The starting design was a helical minibinder of 67 residues that rested its second and third helices against elongation factor P from the Patescibacteria group. Every structure and outcome described here came from computation, not from experiment.

Target sequence: MLSISDLKKGTVLKHSNEPFQVLSYSHSHMGRGGATVRVKVRGLISQTVLELSFKGNDKIDSADLARAKADYLYKDDHNAYFMEHDSYEQFSLPIEQVKDQLDFLKEGACVDVLIFEGKSVAISLPIKMEFDVEQTEPAVKGDTAQGSVTKSATLETGATIQVPIFVKTGDTIRVNTETREYVERVNN

Starting binder: DWMDELFDEFEEELDEILEKHPNKPKVKRIRSWFEDFKELLREEFDDEAEVRKWLRIFLDWAESVLQ

The predicted pose of the binder on its target:
């Protein structure tokens, strides 16, 4: 069972016997009747996007998920393809479901796969991961000032994030994969 | 060295800004970034006016983040 406080981006709940993943949530203004939480969710099997509403003491069914290891193989315009370590069976997930996660993965990277009733329905990344900075602009010299202490950097995976201006091409950095935020430089 | 004097000047101002805000995680992050920022300025810049401009930019950013 989940409570309203468990509903955050990425949480998986069971609705109509299907696992649904939270995409976003918001609190509703309330008069005298108490708090209402609205969540936007995606069905991990149907790909249906719904908005669900919960009141403060509502019971929320949890999805019973198993975990296994899988390797990211490649993607096309519609799907990302993976192979489970133990079974060597391939599965795919729609690009729209995983595209933000793929920003942090190179082909061959190992991820956790979430399994519902024998079906691979989602992947999970470590909260913090380390990347080489492939390209970023040097600090600006002269009269050109942006008024900003951050800049864009391209990671070895091809993804772009905002980093402090002291980060250089060739640095290794730790990134929070949920927030897409720079955490720190890694020594060496 | 003129750069060390400038860093000390702005570090004192930064310390005053940070003392107003007891949010330990943010304060520690800003201090750590300031140390890395000083290394950037020392390595890449040699003009006092430009270094002073960047130090002002950093302090303004730190204040805005702590708001």
């Amino acid at each position: 069972m989940l409570s309203i406080s468990d509903l955050k981006k990425g949480t998986v709940l069971k609705h109509s016997n299907e696992p649904f993943q939270v995409l976003s949530y918001s609190h509703s203004h309330m008069g005298r009747g108490g708090a209402t939480v609205r969540v936007k969710v995606r069905g991990l099997i149907s790909q249906t996007v719904l908005e669900l509403s919960f009141k403060g003491n509502d019971k929320i069914d949890s999805a019973d998920l198993a975990r296994a290891k899988a390797d990211y193989l490649y993607k096309d315009d519609h799907n990302a393809y993976f192979m489970e370590h133990d079974s060597y069976e391939q599965f795919s997930l729609p690009i729209e479901q995983v595209k933000d996660q793929l920003d942090f993965l190179k082909e061959g990277a190992c991820v956790d796969v979430l399994i519902f009733e024998g079906k691979s329905v989602a992947i999970s990344l470590p909260i913090k991961m380390e990347f080489d900075v492939e390209q970023t602009e040097p600090a600006v010299k002269g009269d050109t000032a942006q008024g900003s202490v951050t800049k864009s950097a391209t990671l070895e995976t091809g993804a772009t994030i905002q980093v402090p201006i002291f980060v250089k091409t060739g640095d290794t950095i730790r990134v929070n994969t949920e927030t897409r935020e720079y955490v720190e430089r890694v020594n060496n | 060295d003129w750069m060390d004097e400038l860093f000390d000047e702005f570090e004192e101002e930064l310390d005053e800004i940070l003392e107003k805000h007891p949010n330990k995680p943010k304060v520690k992050r800003i201090r750590s970034w300031f140390e890395d920022f000083k290394e950037l300025l020392r390595e890449e810049f040699d003009d006092e006016a430009e270094v002073r401009k960047w130090l002002r930019i950093f302090l303004d950013w730190a204040e805005s983040v702590l708001q």

From helix 2, the binder's Trp33, Phe37 and Leu40 covered a hydrophobic patch around the target's Ile165 and Phe166, while Asp36 and Glu43 formed salt bridges to target Arg185 and Lys168. Helix 3 lay along the target loop containing Gly147 and Val149.

## Candidate 1: E44T and E50K

Together, E44T and E50K left predicted binding about where it was, so the starting design remained the running best. In helix 2, binder position 44 only grazed the target with either side chain. In helix 3, Glu50 had touched target Lys141 and hydrogen-bonded to the Gly142 backbone, whereas lysine found no lasting partner. Those contacts appeared dispensable.

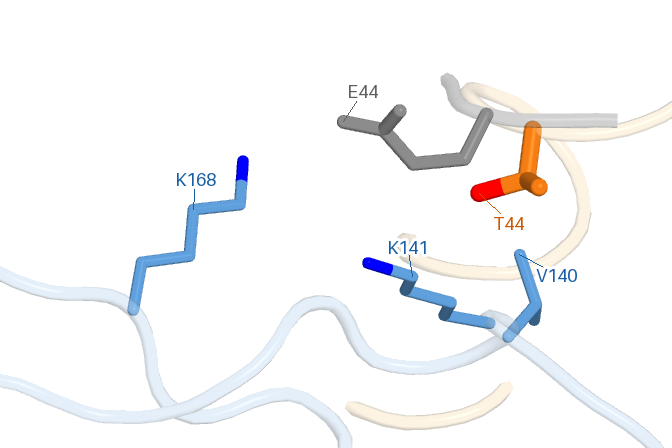
E44T near target Val140, Lys141 and Lys168, with the old side chain in gray, the new one in orange and target residues in blue. Only one of the repeated predictions is pictured each time, with dashes for its possible hydrogen bonds; some don't hold up in repeat predictions, and the text doesn't count them.

## Candidate 2: L40Y

With L40Y, the candidate outperformed the starting design in silico and became the running best. In helix 2, leucine had rested against target Ala139, Ile165 and Phe166, and tyrosine kept the latter two. Its broad aromatic ring may have suited that hydrophobic surface better, although no new contact accounted for the gain.

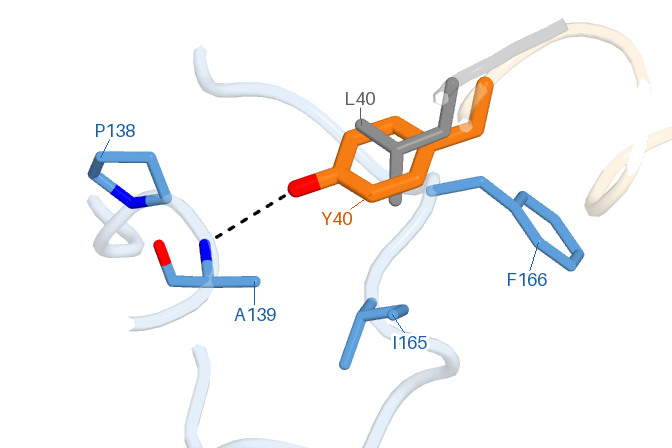
L40Y beside target Pro138, Ala139, Ile165 and Phe166.

## Candidate 3: E43D and W54F

E43D and W54F produced a far poorer predicted binder and were dropped. The shorter aspartate in helix 2 no longer reached target Lys168, while phenylalanine in helix 3 still met target Ile165, as tryptophan had. Elsewhere, binder Arg29 lost a salt bridge to target Glu181. Weaker charge pairing may have contributed, but neither mutation could be blamed individually.

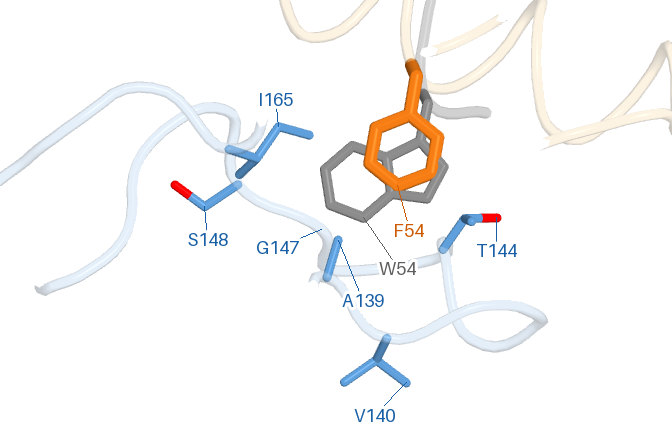
W54F among target Ala139, Val140, Thr144, Gly147, Ser148 and Ile165.

## Candidate 4: I30V and I57K

I30V and I57K produced a better predicted binder, and both were carried forward. Binder position 30, in helix 2, had no stable target contact before or after. In helix 3, Ile57 had leaned on target Gly147, whereas lysine hydrogen-bonded to the backbone of Ala145 and Gly147. Binder Trp33 also gained a hydrogen bond to the target's Val183 backbone. A flexible polar side chain may suit the exposed loop better than isoleucine, though repacking around Val30 could also have helped.

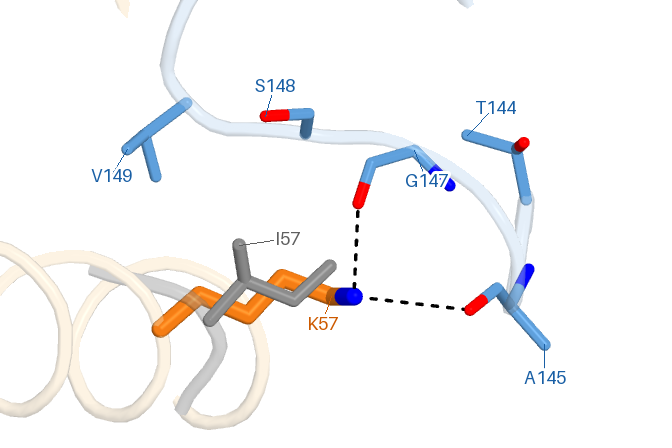
I57K against target Thr144, Ala145, Gly147, Ser148 and Val149.

## Candidate 5: Y40V and K57Q

The candidate carrying Y40V and K57Q underperformed the running best by a wide margin in silico and was set aside. Valine kept tyrosine's contact with target Phe166 but lost Ile165. Glutamine gave up lysine's backbone hydrogen bonds and merely brushed target Ser148 and Val149. Thinner cover of the hydrophobic patch was a plausible cause, although both helices changed at once.

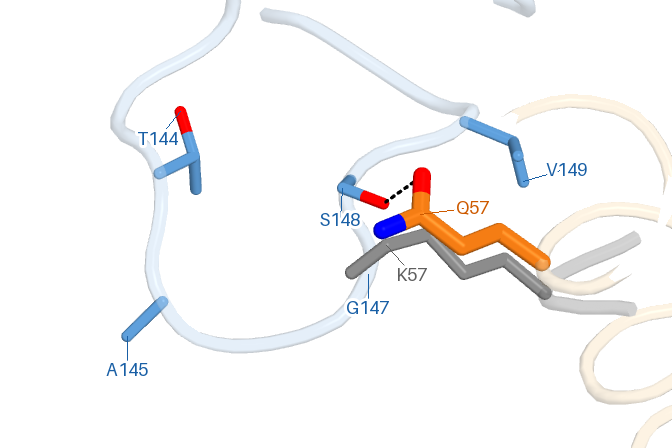
K57Q alongside target Thr144, Ala145, Gly147, Ser148 and Val149.

## Candidate 6: D36V and Y40K

Combining D36V with Y40K gave a much poorer predicted binder, and neither was kept. Binder Asp36 had paired with target Arg185 and touched Phe166, while Tyr40 had covered target Ile165 and Phe166. The candidate could not be placed reliably, so its contacts were unknown. Removing a salt bridge while bringing a charge to a hydrophobic patch probably worked against it.

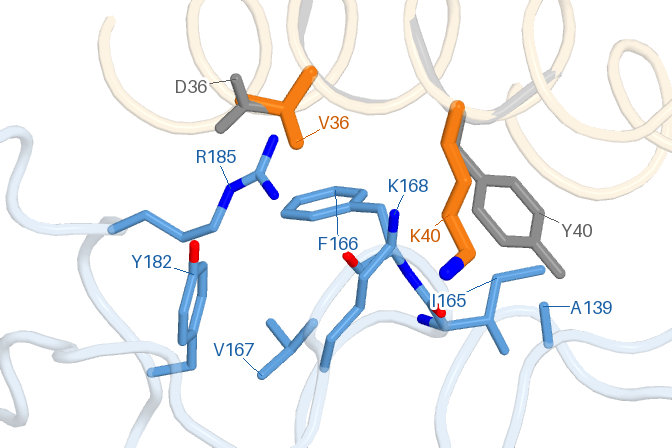
Y40K and D36V, laid onto the earlier design's pose, near target Ile165, Phe166, Lys168 and Arg185.

## Candidate 7: R29E and F58N

R29E with F58N roughly matched the running best in silico and did not replace it. In helix 2, Arg29 had only skimmed the target strand from Glu181 to Val183. Glutamate formed a salt bridge to target Lys128 and settled against Val183. In helix 3, both phenylalanine and asparagine hardly reached target Val149. The added contacts brought no clear net benefit.

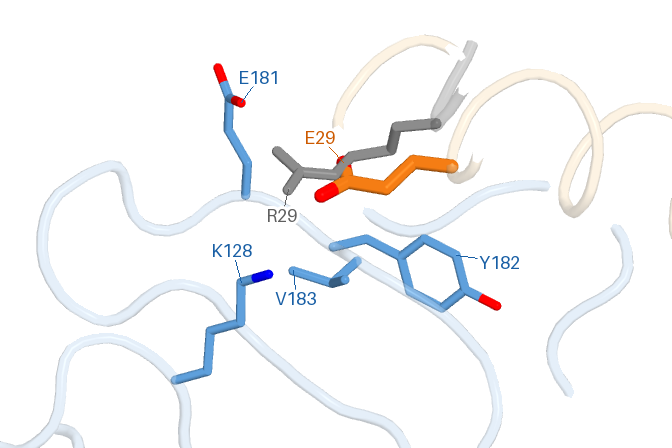
R29E facing target Lys128, Glu181, Tyr182 and Val183.

## Candidate 8: E39Y and W54L

After E39Y and W54L, predicted binding was essentially unchanged, and the running best stood. Tyrosine in helix 2 forfeited Glu39's salt bridge to target Arg185. Binder Trp54 had nestled against target Gly147, Ser148, Val149 and Ile165, whereas leucine only grazed the loop. Gains elsewhere, including binder Trp61 meeting target Pro164, may have compensated.

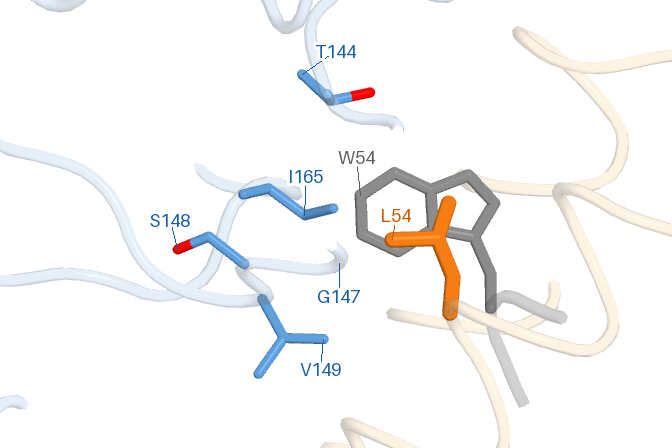
W54L near target Thr144, Gly147, Ser148, Val149 and Ile165.

## Candidate 9: R29Y and F37L

The pairing of R29Y and F37L outperformed the running best in silico and took its place. Where arginine had made glancing contact, Tyr29 hydrogen-bonded to target Lys128 and lay against Val183, a natural fit for a ring with a polar tip. Leu37, in helix 2, preserved phenylalanine's contacts with target Ile165 and Phe166. Binder Lys26 also gained a salt bridge to target Glu181, and binder Tyr40 a hydrogen bond to the target's Ala139 backbone. Either mutation, or both, could have driven the improvement.

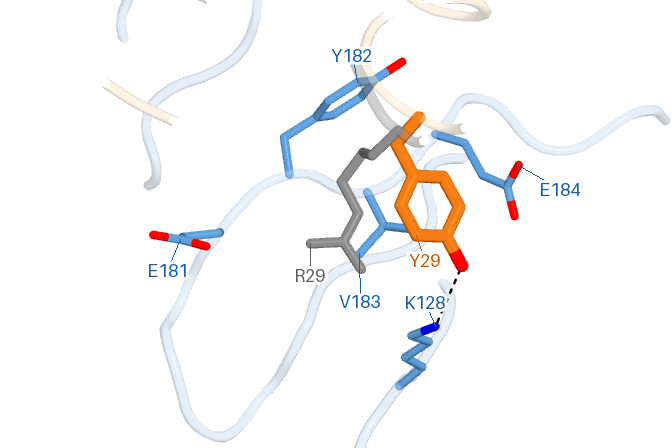
R29Y beside target Lys128, Glu181, Tyr182, Val183 and Glu184.

## Candidate 10: D36S and Y40E

D36S and Y40E underperformed severely in silico and were discarded. No dependable binding position emerged. Serine lacked the charge that binder Asp36 had offered target Arg185, and glutamate lacked the ring that had covered target Ile165 and Phe166. Either loss might have unsettled the interface.

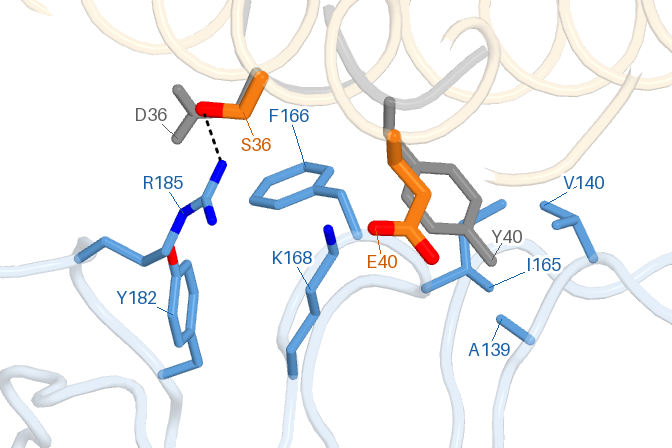
Y40E and D36S with target Ala139, Ile165, Phe166, Lys168 and Arg185.

## Candidate 11: Y29M and Y40I

Introducing Y29M and Y40I made a far poorer predicted binder, so both tyrosines stayed. This candidate's placement was also uncertain. The replacements were hydrophobic, but neither could reproduce the tyrosines' hydrogen bonds to target Lys128 and Ala139, suggesting that greasiness alone was insufficient at one or both positions.

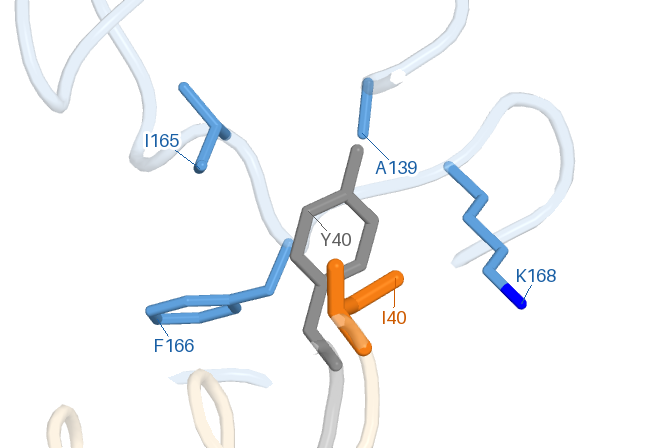
Y40I with target Ala139, Ile165, Phe166 and Lys168.

## Candidate 12: K26N and Y40W

With K26N and Y40W, the design underperformed the running best in silico and was not retained. Asparagine in helix 2 lost lysine's salt bridge to target Glu181. Tryptophan still covered target Ala139, Ile165 and Phe166, but lacked tyrosine's backbone hydrogen bond and its contact with Lys168. Keeping an aromatic ring may explain why the setback was milder than with other replacements of Tyr40.

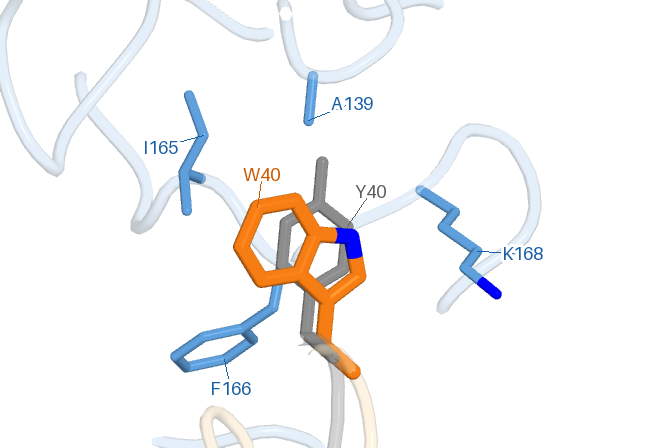
Y40W against target Ala139, Ile165, Phe166 and Lys168.

## Candidate 13: W54L

On its own, W54L gave a comparable predicted binder, and tryptophan stayed. Binder Trp54 had spanned target Ala139, Thr144, Gly147, Ser148, Val149 and Ile165, whereas leucine held only Ile165. The ring's extensive loop contacts apparently added little.

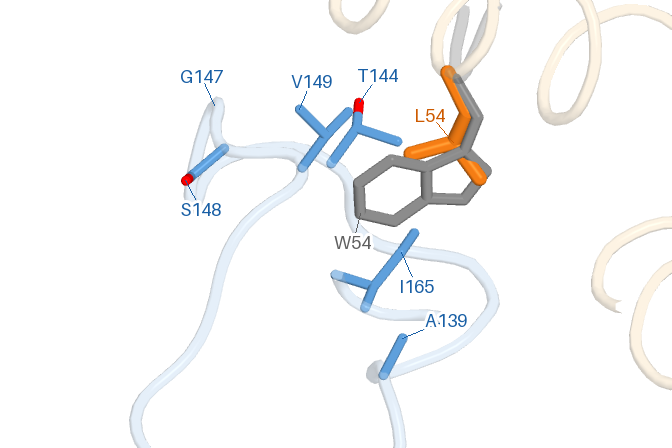
W54L among target Ala139, Thr144, Gly147, Ser148, Val149 and Ile165.

## Candidate 14: D36E

The single mutation D36E yielded a poorer predicted binder and was dropped. Like aspartate, glutamate touched target Phe166 and paired with Arg185. However, binder Leu37, Phe58 and Trp61 lost contact with target Phe166, Val149 and Pro164, respectively. The extra methylene may have preserved the salt bridge at the price of shifting the binder.

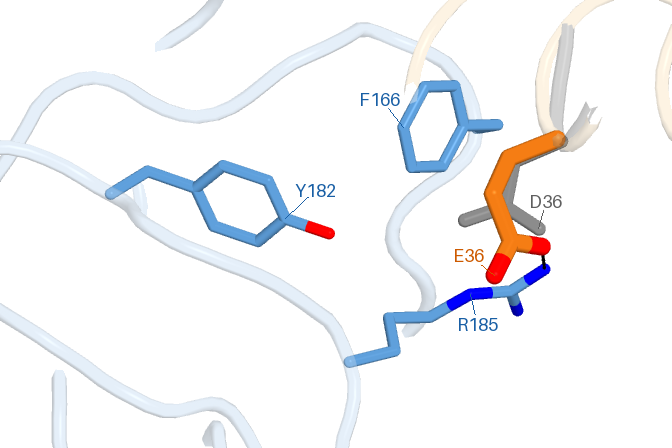
D36E beside target Phe166, Tyr182 and Arg185.

## Candidate 15: K57E

K57E performed about level with the running best in silico and was not adopted. Lysine had hydrogen-bonded to the backbone of target Thr144 and Gly147, while glutamate only brushed Gly147 and Val149. This tolerance of charge reversal cast doubt on lysine's hydrogen bonds as the source of the gain in candidate 4.

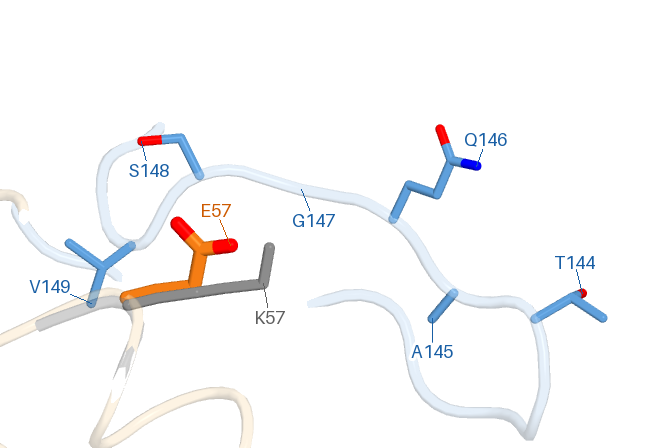
K57E along the target loop from Thr144 to Val149.

## The resulting design

The overall best was candidate 9, a far better predicted binder than the starting design, with a confidently modelled interface. It carried R29Y, I30V, F37L, L40Y and I57K.

Final binder: DWMDELFDEFEEELDEILEKHPNKPKVKYVRSWFEDLKEYLREEFDDEAEVRKWLRKFLDWAESVLQ

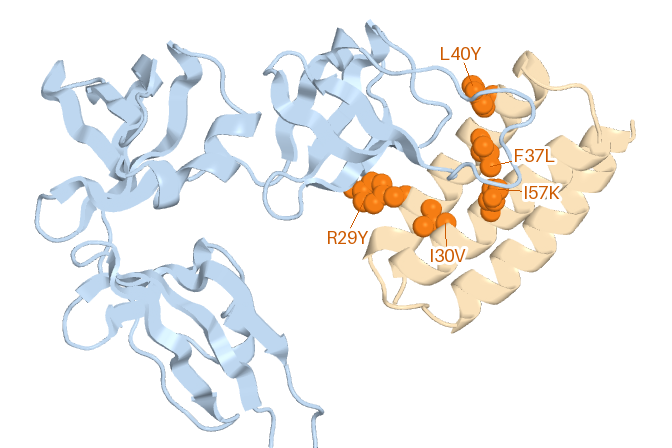
The whole final complex, with the target in pale blue, the binder in pale orange and side chains that differ from the start as orange spheres.

The predictions favored a binder whose helix 2 covered target Ile165 and Phe166 with Trp33, Leu37 and Tyr40. Tyrosine at 40 was the only gain isolated by a single mutation, and it ultimately combined ring packing with a backbone hydrogen bond. Every candidate that replaced it fared worse, though each carried a second mutation. Beside the patch, the predictions preferred a short acidic side chain at binder position 36, facing target Arg185, and favored Tyr29, near target Lys128 and Val183, in combination with Leu37.

Helix 3 was more forgiving, tolerating leucine at 54 and either charge at 57. The changes to avoid, by these predictions, were small or charged residues at 40, lengthening or neutralizing Asp36, and the combination of E43D with W54F.